Target, bacterial DNA-directed RNA polymerase subunit omega: MKFRSRTEITKKIPNKYDAVMAISNRVKMLVDGKRRLIEEFDENYVKIAMEEIASGALEVEITDKEK

Starting antibody Fv, numbered sequentially along each chain: VH: EVQLVQSGAEVKKPGSSVKVSCKASGGSIYYYLINWVRQAPGQGLEWMGGIFSVLDLTNYAQKFQGRVTITADESTSTAYMELSSLRSEDTAVYFCARMEFALIGAPGIWGQGTMVTVSS VL: QSVLTQPPSASGTPGLRVTISCSGSSSFMGRNDINWYQHLPGTAPKLLIHSNSNRPSGVPDRFSGSKSGTSASLAISGLQSEDEADYYCAALESSNVKTVFGGGTKLTVL

Predicted structure:
């Protein structure tokens, strides 16, 4: 699986704290059995979550901050 | 199975620095938040800071800002915590911990701890 | 001035139930999940409860957690002498990704 650089993540989510929380929330969903939004699989759910965010397959809502 | 193995105990003089290592065996630190937590004798657990290498994020408790430097070397799967200008109150056991994101950011994997004694 | 406040000590009788409280502001407690750690002398902390009430694999079911309003609780039923330890509530503060620990509660089993 080809993995995204931090620059590609921060283009989607400029605030790094929000990016950590978005990744964390998505990893929890994947562990709870939610379906991947990309075709690739990796044992490391952080890599999957980052690819979902960077590709735009996952829409991220930031509620604690101005959008 | 991931384990965090820390460097051995250290005895330091006031005014010096200490650098504690935390090596992940059987896993990666790059994709995880690595926290540093200490406990001084008779005191509670105290968060010092953390590093999330994949996002180039380093975060410090205000109390330690300016004295602590947290780094990581992804090629060796090792995180480091350096504390400078040591004082007797810095005598403590220092832990590293890897955050398990599925546990809502709770550290689930801890190193064994490193005793640092600061004495004249 | 702690963000999370715990009683400094608690005691319980073997076989009975004890609870340990953890208090914070309503905004902090509403925004953040509470985790609980057991800390035995000479060992690393052990995660007992995450996400307010979830028990990781390998933690006995006599440990339970809850959160309501400004307070979270760790309950230990069927108290055993080996439960004598320090107990900490903690949270990952979502706004700044900093970890907050309560002051800890020393549990004595009488």
């Amino acid at each position: 699986m080809k993995f995204r650089s931090r620059t590609e993540i921060t283009k989607k989510i400029p605030n790094k704290y929000d990016a950590v929380m978005a990744i964390s929330n998505r990893v929890k969903m994947l562990v709870d059995g939610k379906r991947r939004l990309i075709e690739e699989f990796d044992e490391n759910y952080v890599k999957i979550a980052m690819e979902e965010i960077a590709s735009g397959a996952l829409e991220v809502e930031i509620t604690d901050k101005e959008k | 199975e991931v384990q965090l193995v820390q460097s051995g105990a250290e005895v330091k003089k006031p005014g010096s620095s200490v650098k504690v290592s935390c090596k992940a065996s059987g896993g990666s630190i790059y994709y995880y938040l690595i926290n540093w937590v200490r406990q001084a004798p008779g005191q509670g657990l105290e968060w010092m800071g953390g590093i999330f290498s994949v996002l180039d994020l380093t975060n410090y408790a205000q109390k330690f800002q300016g004295r602590v430097t947290i780094t990581a070397d992804e090629s060796t799967s090792t995180a480091y915590m350096e504390l400078s200008s040591l004082r007797s109150e810095d005598t403590a056991v220092y832990f590293c911990a890897r955050m398990e994101f599925a546990l809502i950011g709770a550290p689930g994997i801890w190193g064994q701890g490193t005793m640092v004694t600061v004495s004249s | 001035q702690s963000v999370l406040t715990q009683p400094p000590s608690a005691s319980g009788t073997p076989g009975l139930r004890v609870t340990i409280s953890c208090s914070g502001s309503s905004s902090f407690m509403g925004r953040n999940d509470i985790n609980w750690y057991q800390h035995l002398p000479g060992t690393a902390p052990k995660l007992l409860i995450h996400s307010n009430s979830n028990r990781p694999s390998g933690v006995p079911d006599r440990f339970s957690g809850s959160k309501s309003g400004t307070s979270a609780s760790l309950a230990i039923s069927g108290l055993q002498s080996e439960d004598e330890a320090d107990y900490y509530c903690a949270a990952l503060e979502s706004s700044n990704v900093k970890t907050v620990f309560g002051g800890g509660t020393k549990l004595t089993v009488l």

All structures and binding effects here are computed predictions, not measurements.

## VH V54P

In the VH V54P variant, predicted recognition of the target is improved over the starting design. Val54, in CDR-H2, packs against target Met50 and makes a backbone hydrogen bond to target Arg6. Proline keeps the packing and loses the bond, while VH Phe52 gains contact with target Ile23. Proline restricts the backbone, so it may hold the loop in a shape that suits this hydrophobic surface. This becomes the best design so far.

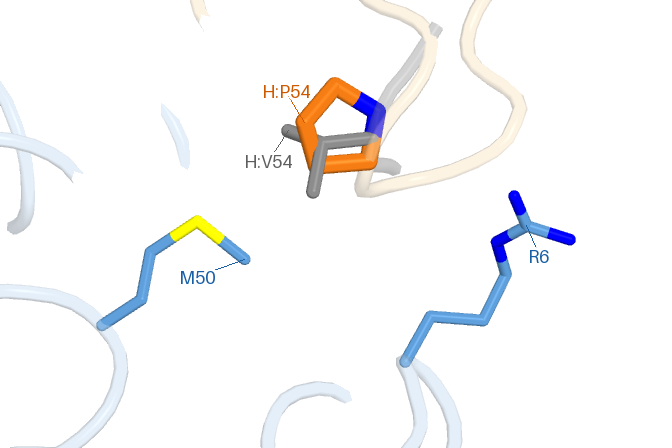
VH V54P near target Arg6 and Met50, with the old side chain in gray, the new one in orange and target residues in blue. Each close-up shows one of several predicted models, with close polar atoms joined by dashes; the description keeps to bonds found in a majority of the models.

## VH L57N

If VH L57N is engineered into this binder, the target is expected to find it a looser partner. Leu57, also in CDR-H2, lies against target Lys16 and Tyr17. Asparagine hydrogen-bonds to the Lys16 backbone and touches Val20, but leaves Tyr17, and VH Leu55 and Asp56 lose their backbone bonds to Lys16. The new bond probably cannot repay those losses, so leucine stays.

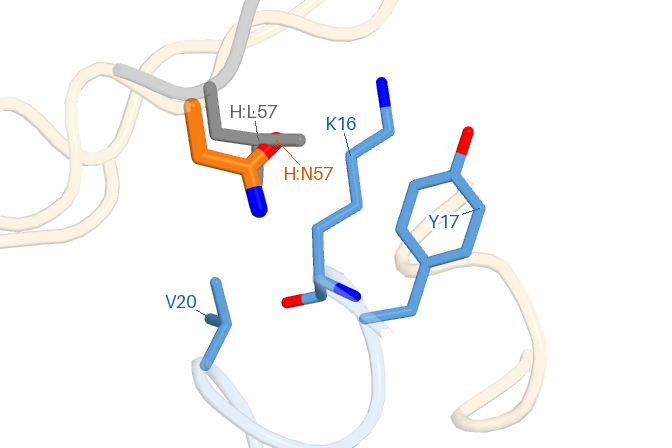
VH L57N with target Lys16, Tyr17 and Val20.

## VL S95T

The model says VL S95T leaves the interface about as strong as in the best design so far. Serine and threonine at this CDR-L3 position both only graze target Tyr17, so the extra methyl group seems to have little to pack against. Serine is kept.

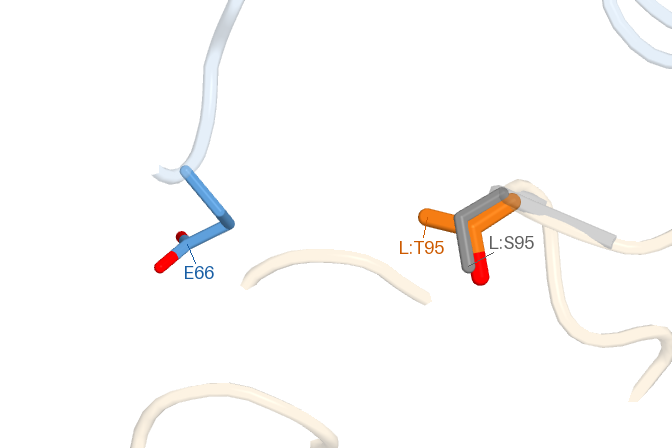
VL S95T with target Glu66.

## VH Y31Q

With VH Y31Q, predicted recognition is better than in the best design so far. Tyr31, in CDR-H1, rests on target Val46, Lys47 and Met50. Glutamine keeps Val46 and trades the others for Phe3 and Asn44. VH Tyr30 also reaches target Phe3 and VL Arg31 meets target Lys65, although VH Asp56 loses its backbone bond to target Lys16. A slimmer side chain with a polar tip may let the loop settle against this partly polar patch. Gln31 is carried forward alongside Pro54.

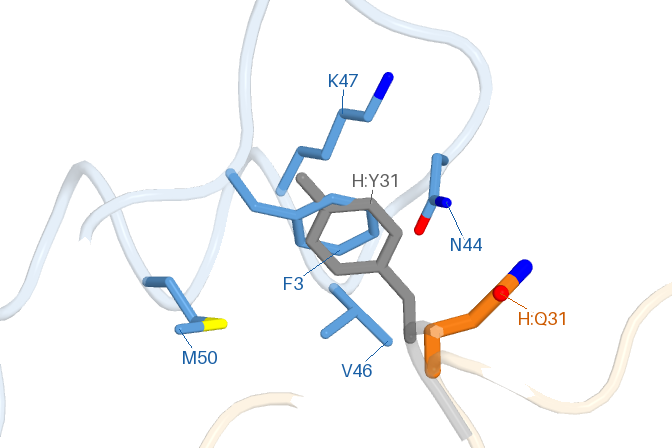
VH Y31Q with target Phe3, Asn44, Val46, Lys47 and Met50.

## VH P54K

Put VH P54K into this binder and the target is predicted to find it a far looser partner. Lysine keeps proline's contact with target Met50, adds Ser5, bonds to the Arg4 backbone and restores the backbone bond to Arg6. However, VH Tyr30 comes off target Phe3, and VH Gln31 comes off target Asn44 and Val46. The long side chain appears to make its local gains at the expense of CDR-H1. Proline stays.

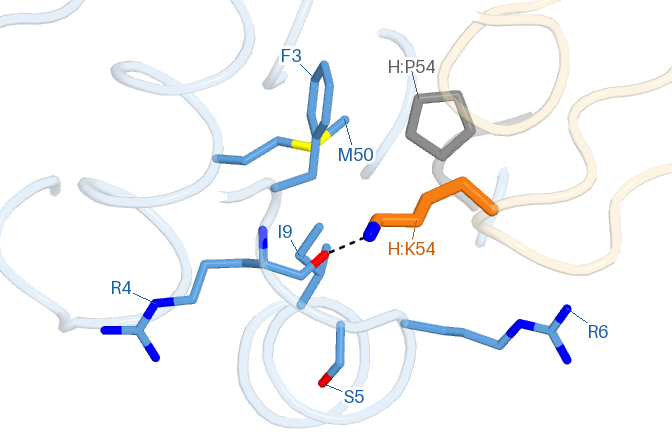
VH P54K with target Phe3, Arg4, Ser5, Arg6, Ile9 and Met50.

## VL N96V

According to the model, VL N96V leaves binding roughly unchanged from the best design so far. Asn96, in CDR-L3, only brushes target Tyr17, and valine does the same. Going from polar to hydrophobic probably matters little so far out on the rim. The replacement is not adopted.

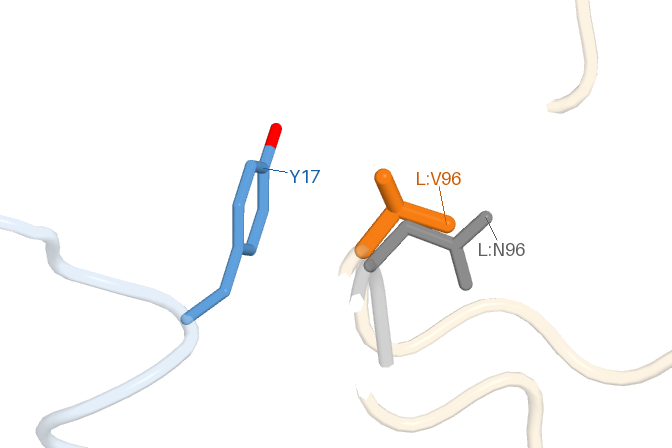
VL N96V with target Tyr17.

## VH L55G

In the VH L55G variant, predicted recognition is far poorer than in the best design so far. Leu55, in CDR-H2, sits among target Arg6, Ile9, Ala19, Val20 and Ile23, a largely hydrophobic pocket. The glycine mutant cannot be placed on the target with confidence, so its contacts are unknown. Emptying the pocket and loosening the loop are both plausible causes. Leucine is retained.

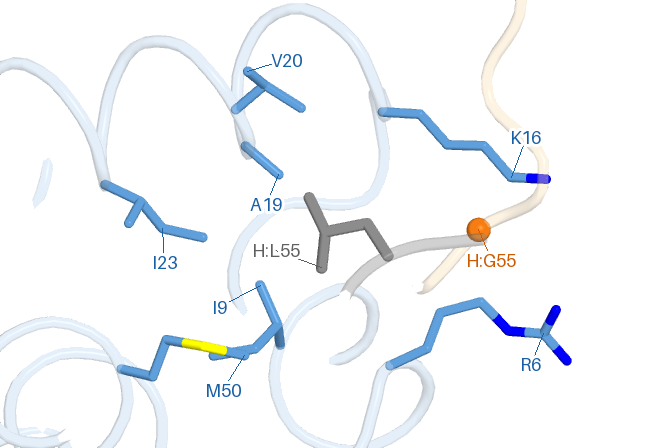
VH L55G with target Arg6, Ile9, Lys16, Ala19, Val20, Ile23 and Met50.

## VL L92A

If VL L92A is introduced, the target is expected to bind this antibody more loosely than the best design so far. Leu92, in CDR-L3, lightly touches target Met21, whereas alanine has no consistent contact. Meanwhile VH Asp56 loses a salt bridge with target Arg6 and regains its backbone bond to Lys16. Leucine may help support the binding loops, though its faint contact does not establish that. It stays.

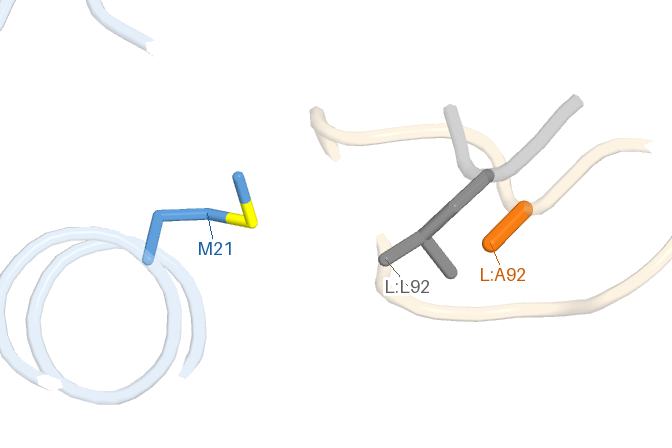
VL L92A with target Met21.

## VH P54W

The model says VH P54W greatly weakens the interface relative to the best design so far. Where proline touches only target Met50, tryptophan also covers Arg4, Ser5, Arg6, Ile9 and Ile23, with hydrogen bonds to Arg4 and Arg6. Yet, as with lysine, VH Tyr30 loses target Phe3 and VH Gln31 loses target Asn44 and Val46. Two chemically different side chains causing the same losses suggests that size is the problem. Proline is kept.

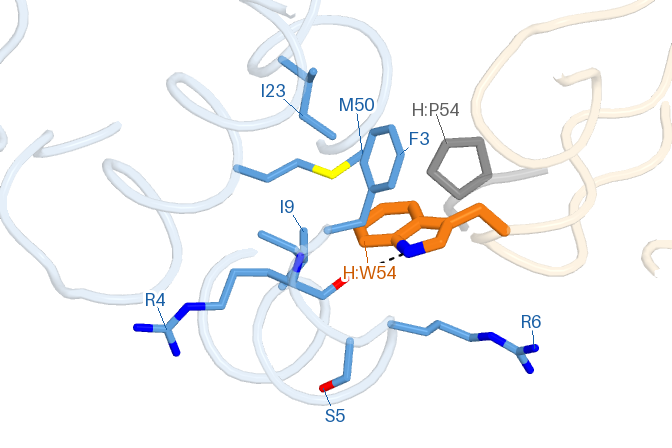
VH P54W with target Phe3, Arg4, Ser5, Arg6, Ile9, Ile23 and Met50.

## VL S95G

For the VL S95G variant, computed recognition falls below that of the best design so far. Glycine skims target Tyr17 just as serine does, so the contacts do not explain the drop. Since threonine is tolerated here, glycine's added flexibility in CDR-L3 is one possibility. Serine remains.

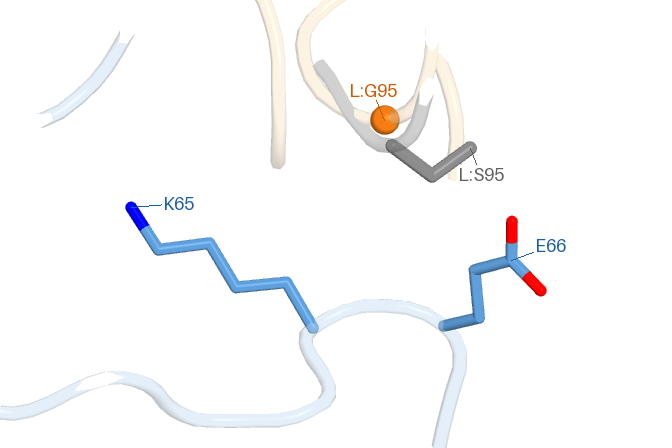
VL S95G with target Lys65 and Glu66.

## VH L55M

With VH L55M engineered in, the target is predicted to find this binder a tighter partner. Methionine keeps leucine's contacts with target Arg6, Ile9, Val20 and Ile23 and gives up Ala19. No added contact accounts for the gain, but an unbranched, flexible hydrophobic chain may fit the pocket more comfortably. Together with glycine, this points to a site that needs filling. Met55 joins Gln31 and Pro54 in the best design so far.

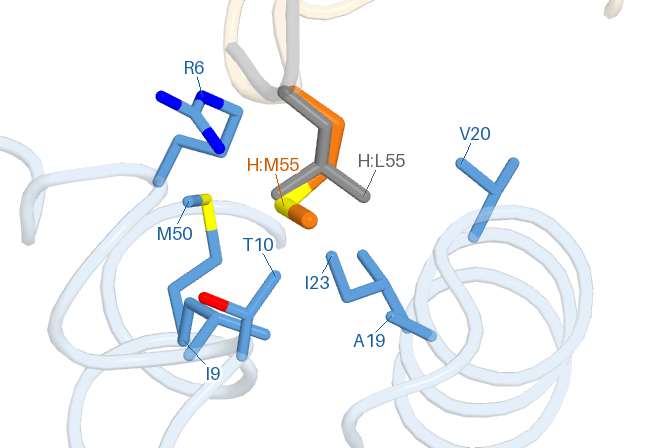
VH L55M with target Arg6, Ile9, Thr10, Ala19, Val20, Ile23 and Met50.

## VH N59E

In the model, VH N59E leaves the interface about as strong as before. Asn59, in CDR-H2, hardly reaches target Tyr17, while the longer glutamate packs against it and forms a hydrogen bond. At the same time, VH Leu57 loses target Lys16 and VH Ile104 loses target Asn25. The gains and losses may simply cancel, and asparagine is kept.

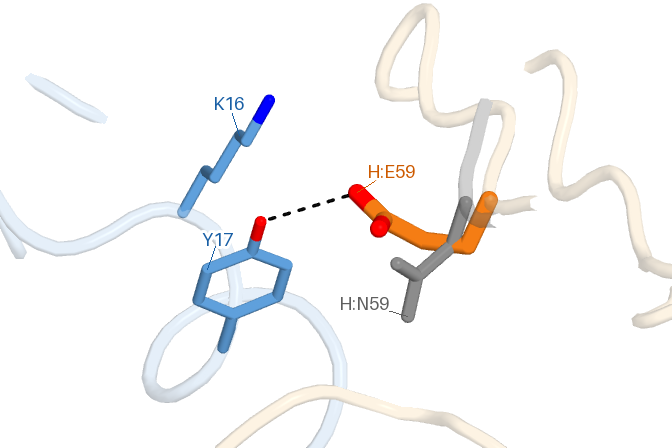
VH N59E with target Lys16 and Tyr17.

## VH Q31M

In the VH Q31M variant, predicted recognition is much poorer than in the best design so far. Glutamine spans target Phe3, Asn44 and Val46, but methionine retains only Asn44, and VH Ile104 loses target Asn25. Methionine is about as long as glutamine, so slimness alone seems insufficient, and the polar amide may help position the side chain. Glutamine stays.

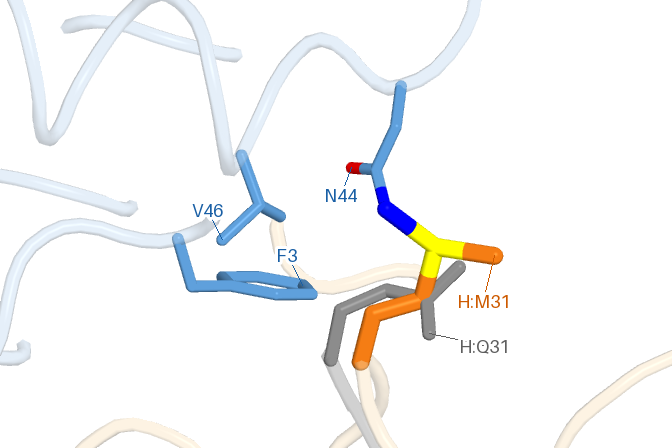
VH Q31M with target Phe3, Asn44 and Val46.

## VH Y30N

If VH Y30N goes into this binder, the target is expected to hold it less tightly. Tyr30, in CDR-H1, packs against target Phe3, which asparagine scarcely reaches. VH Gln31 gains a hydrogen bond to target Asn44 and VH Phe52 picks up target Val46. However, VH Gln31 and Phe101 both lose Val46, and VH Ile104 loses target Lys28. The aromatic pairing probably steadies this end of the interface, and tyrosine is retained.

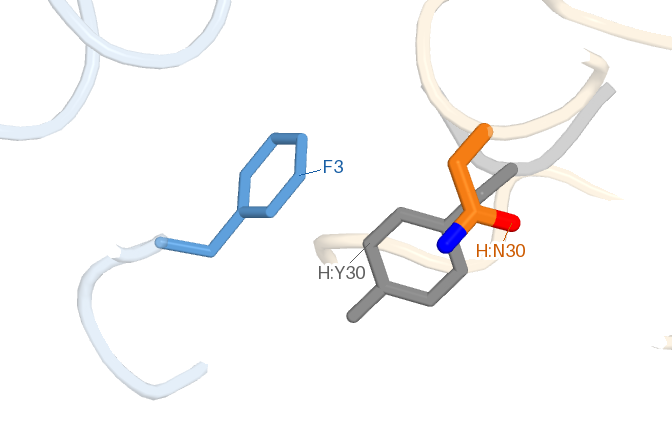
VH Y30N with target Phe3.

## VH Y30S

The model says VH Y30S weakens the interface compared with the best design so far. Serine makes no lasting contact with the target, leaving Phe3 without its tyrosine partner. Target Val46 again passes from VH Gln31 to VH Phe52. Both small polar residues thus suggest that this position needs the reach of the ring. Tyrosine stays.

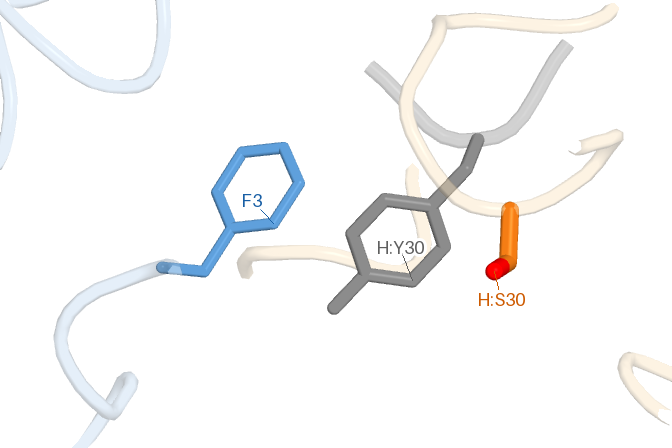
VH Y30S with target Phe3.

## The final design and what the target wants

The best design overall carries VH Y31Q+V54P+L55M. It is predicted to bind far better than the starting design, with a confidently modelled interface.

Final sequence: VH: EVQLVQSGAEVKKPGSSVKVSCKASGGSIYQYLINWVRQAPGQGLEWMGGIFSPMDLTNYAQKFQGRVTITADESTSTAYMELSSLRSEDTAVYFCARMEFALIGAPGIWGQGTMVTVSS VL: QSVLTQPPSASGTPGLRVTISCSGSSSFMGRNDINWYQHLPGTAPKLLIHSNSNRPSGVPDRFSGSKSGTSASLAISGLQSEDEADYYCAALESSNVKTVFGGGTKLTVL

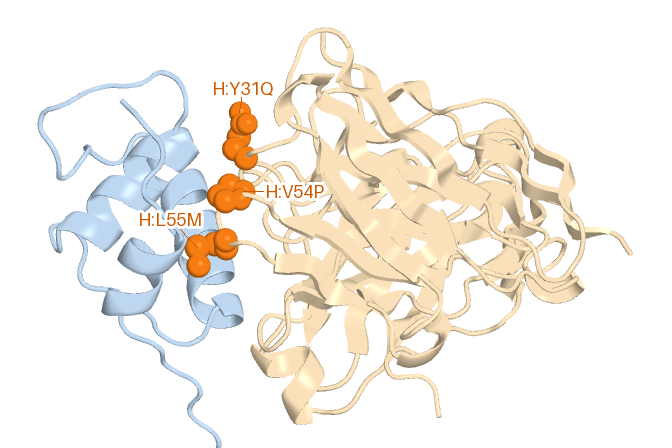
The whole final complex, with the target in pale blue, the binder in pale orange and the side chains that differ from the start as orange spheres.

The predictions favor a mostly hydrophobic CDR-H2 set against the target's helices. VH 55 wants a sizeable nonpolar side chain, with methionine ahead of leucine, among target Arg6, Ile9, Val20 and Ile23. VH 54 does best with compact proline on target Met50, and VH 57 prefers leucine to asparagine on target Lys16 and Tyr17. In CDR-H1, they favor aromatic Tyr30 against target Phe3, and polar Gln31 across target Phe3, Asn44 and Val46.

VH Phe52, Phe101, Ala102 and Ile104 and VL Val97 add packing along the target surface from Tyr17 to Val31, though no replacement tests them. VL Leu92, beside target Met21, is preferred to alanine, while VL S95T, VL N96V and VH N59E make little difference.

The predictions argue against large side chains at VH 54, glycine at VH 55 or VL 95, methionine at VH 31 and small polar residues at VH 30. They give little reason to chase a new hydrogen bond when it costs packing elsewhere.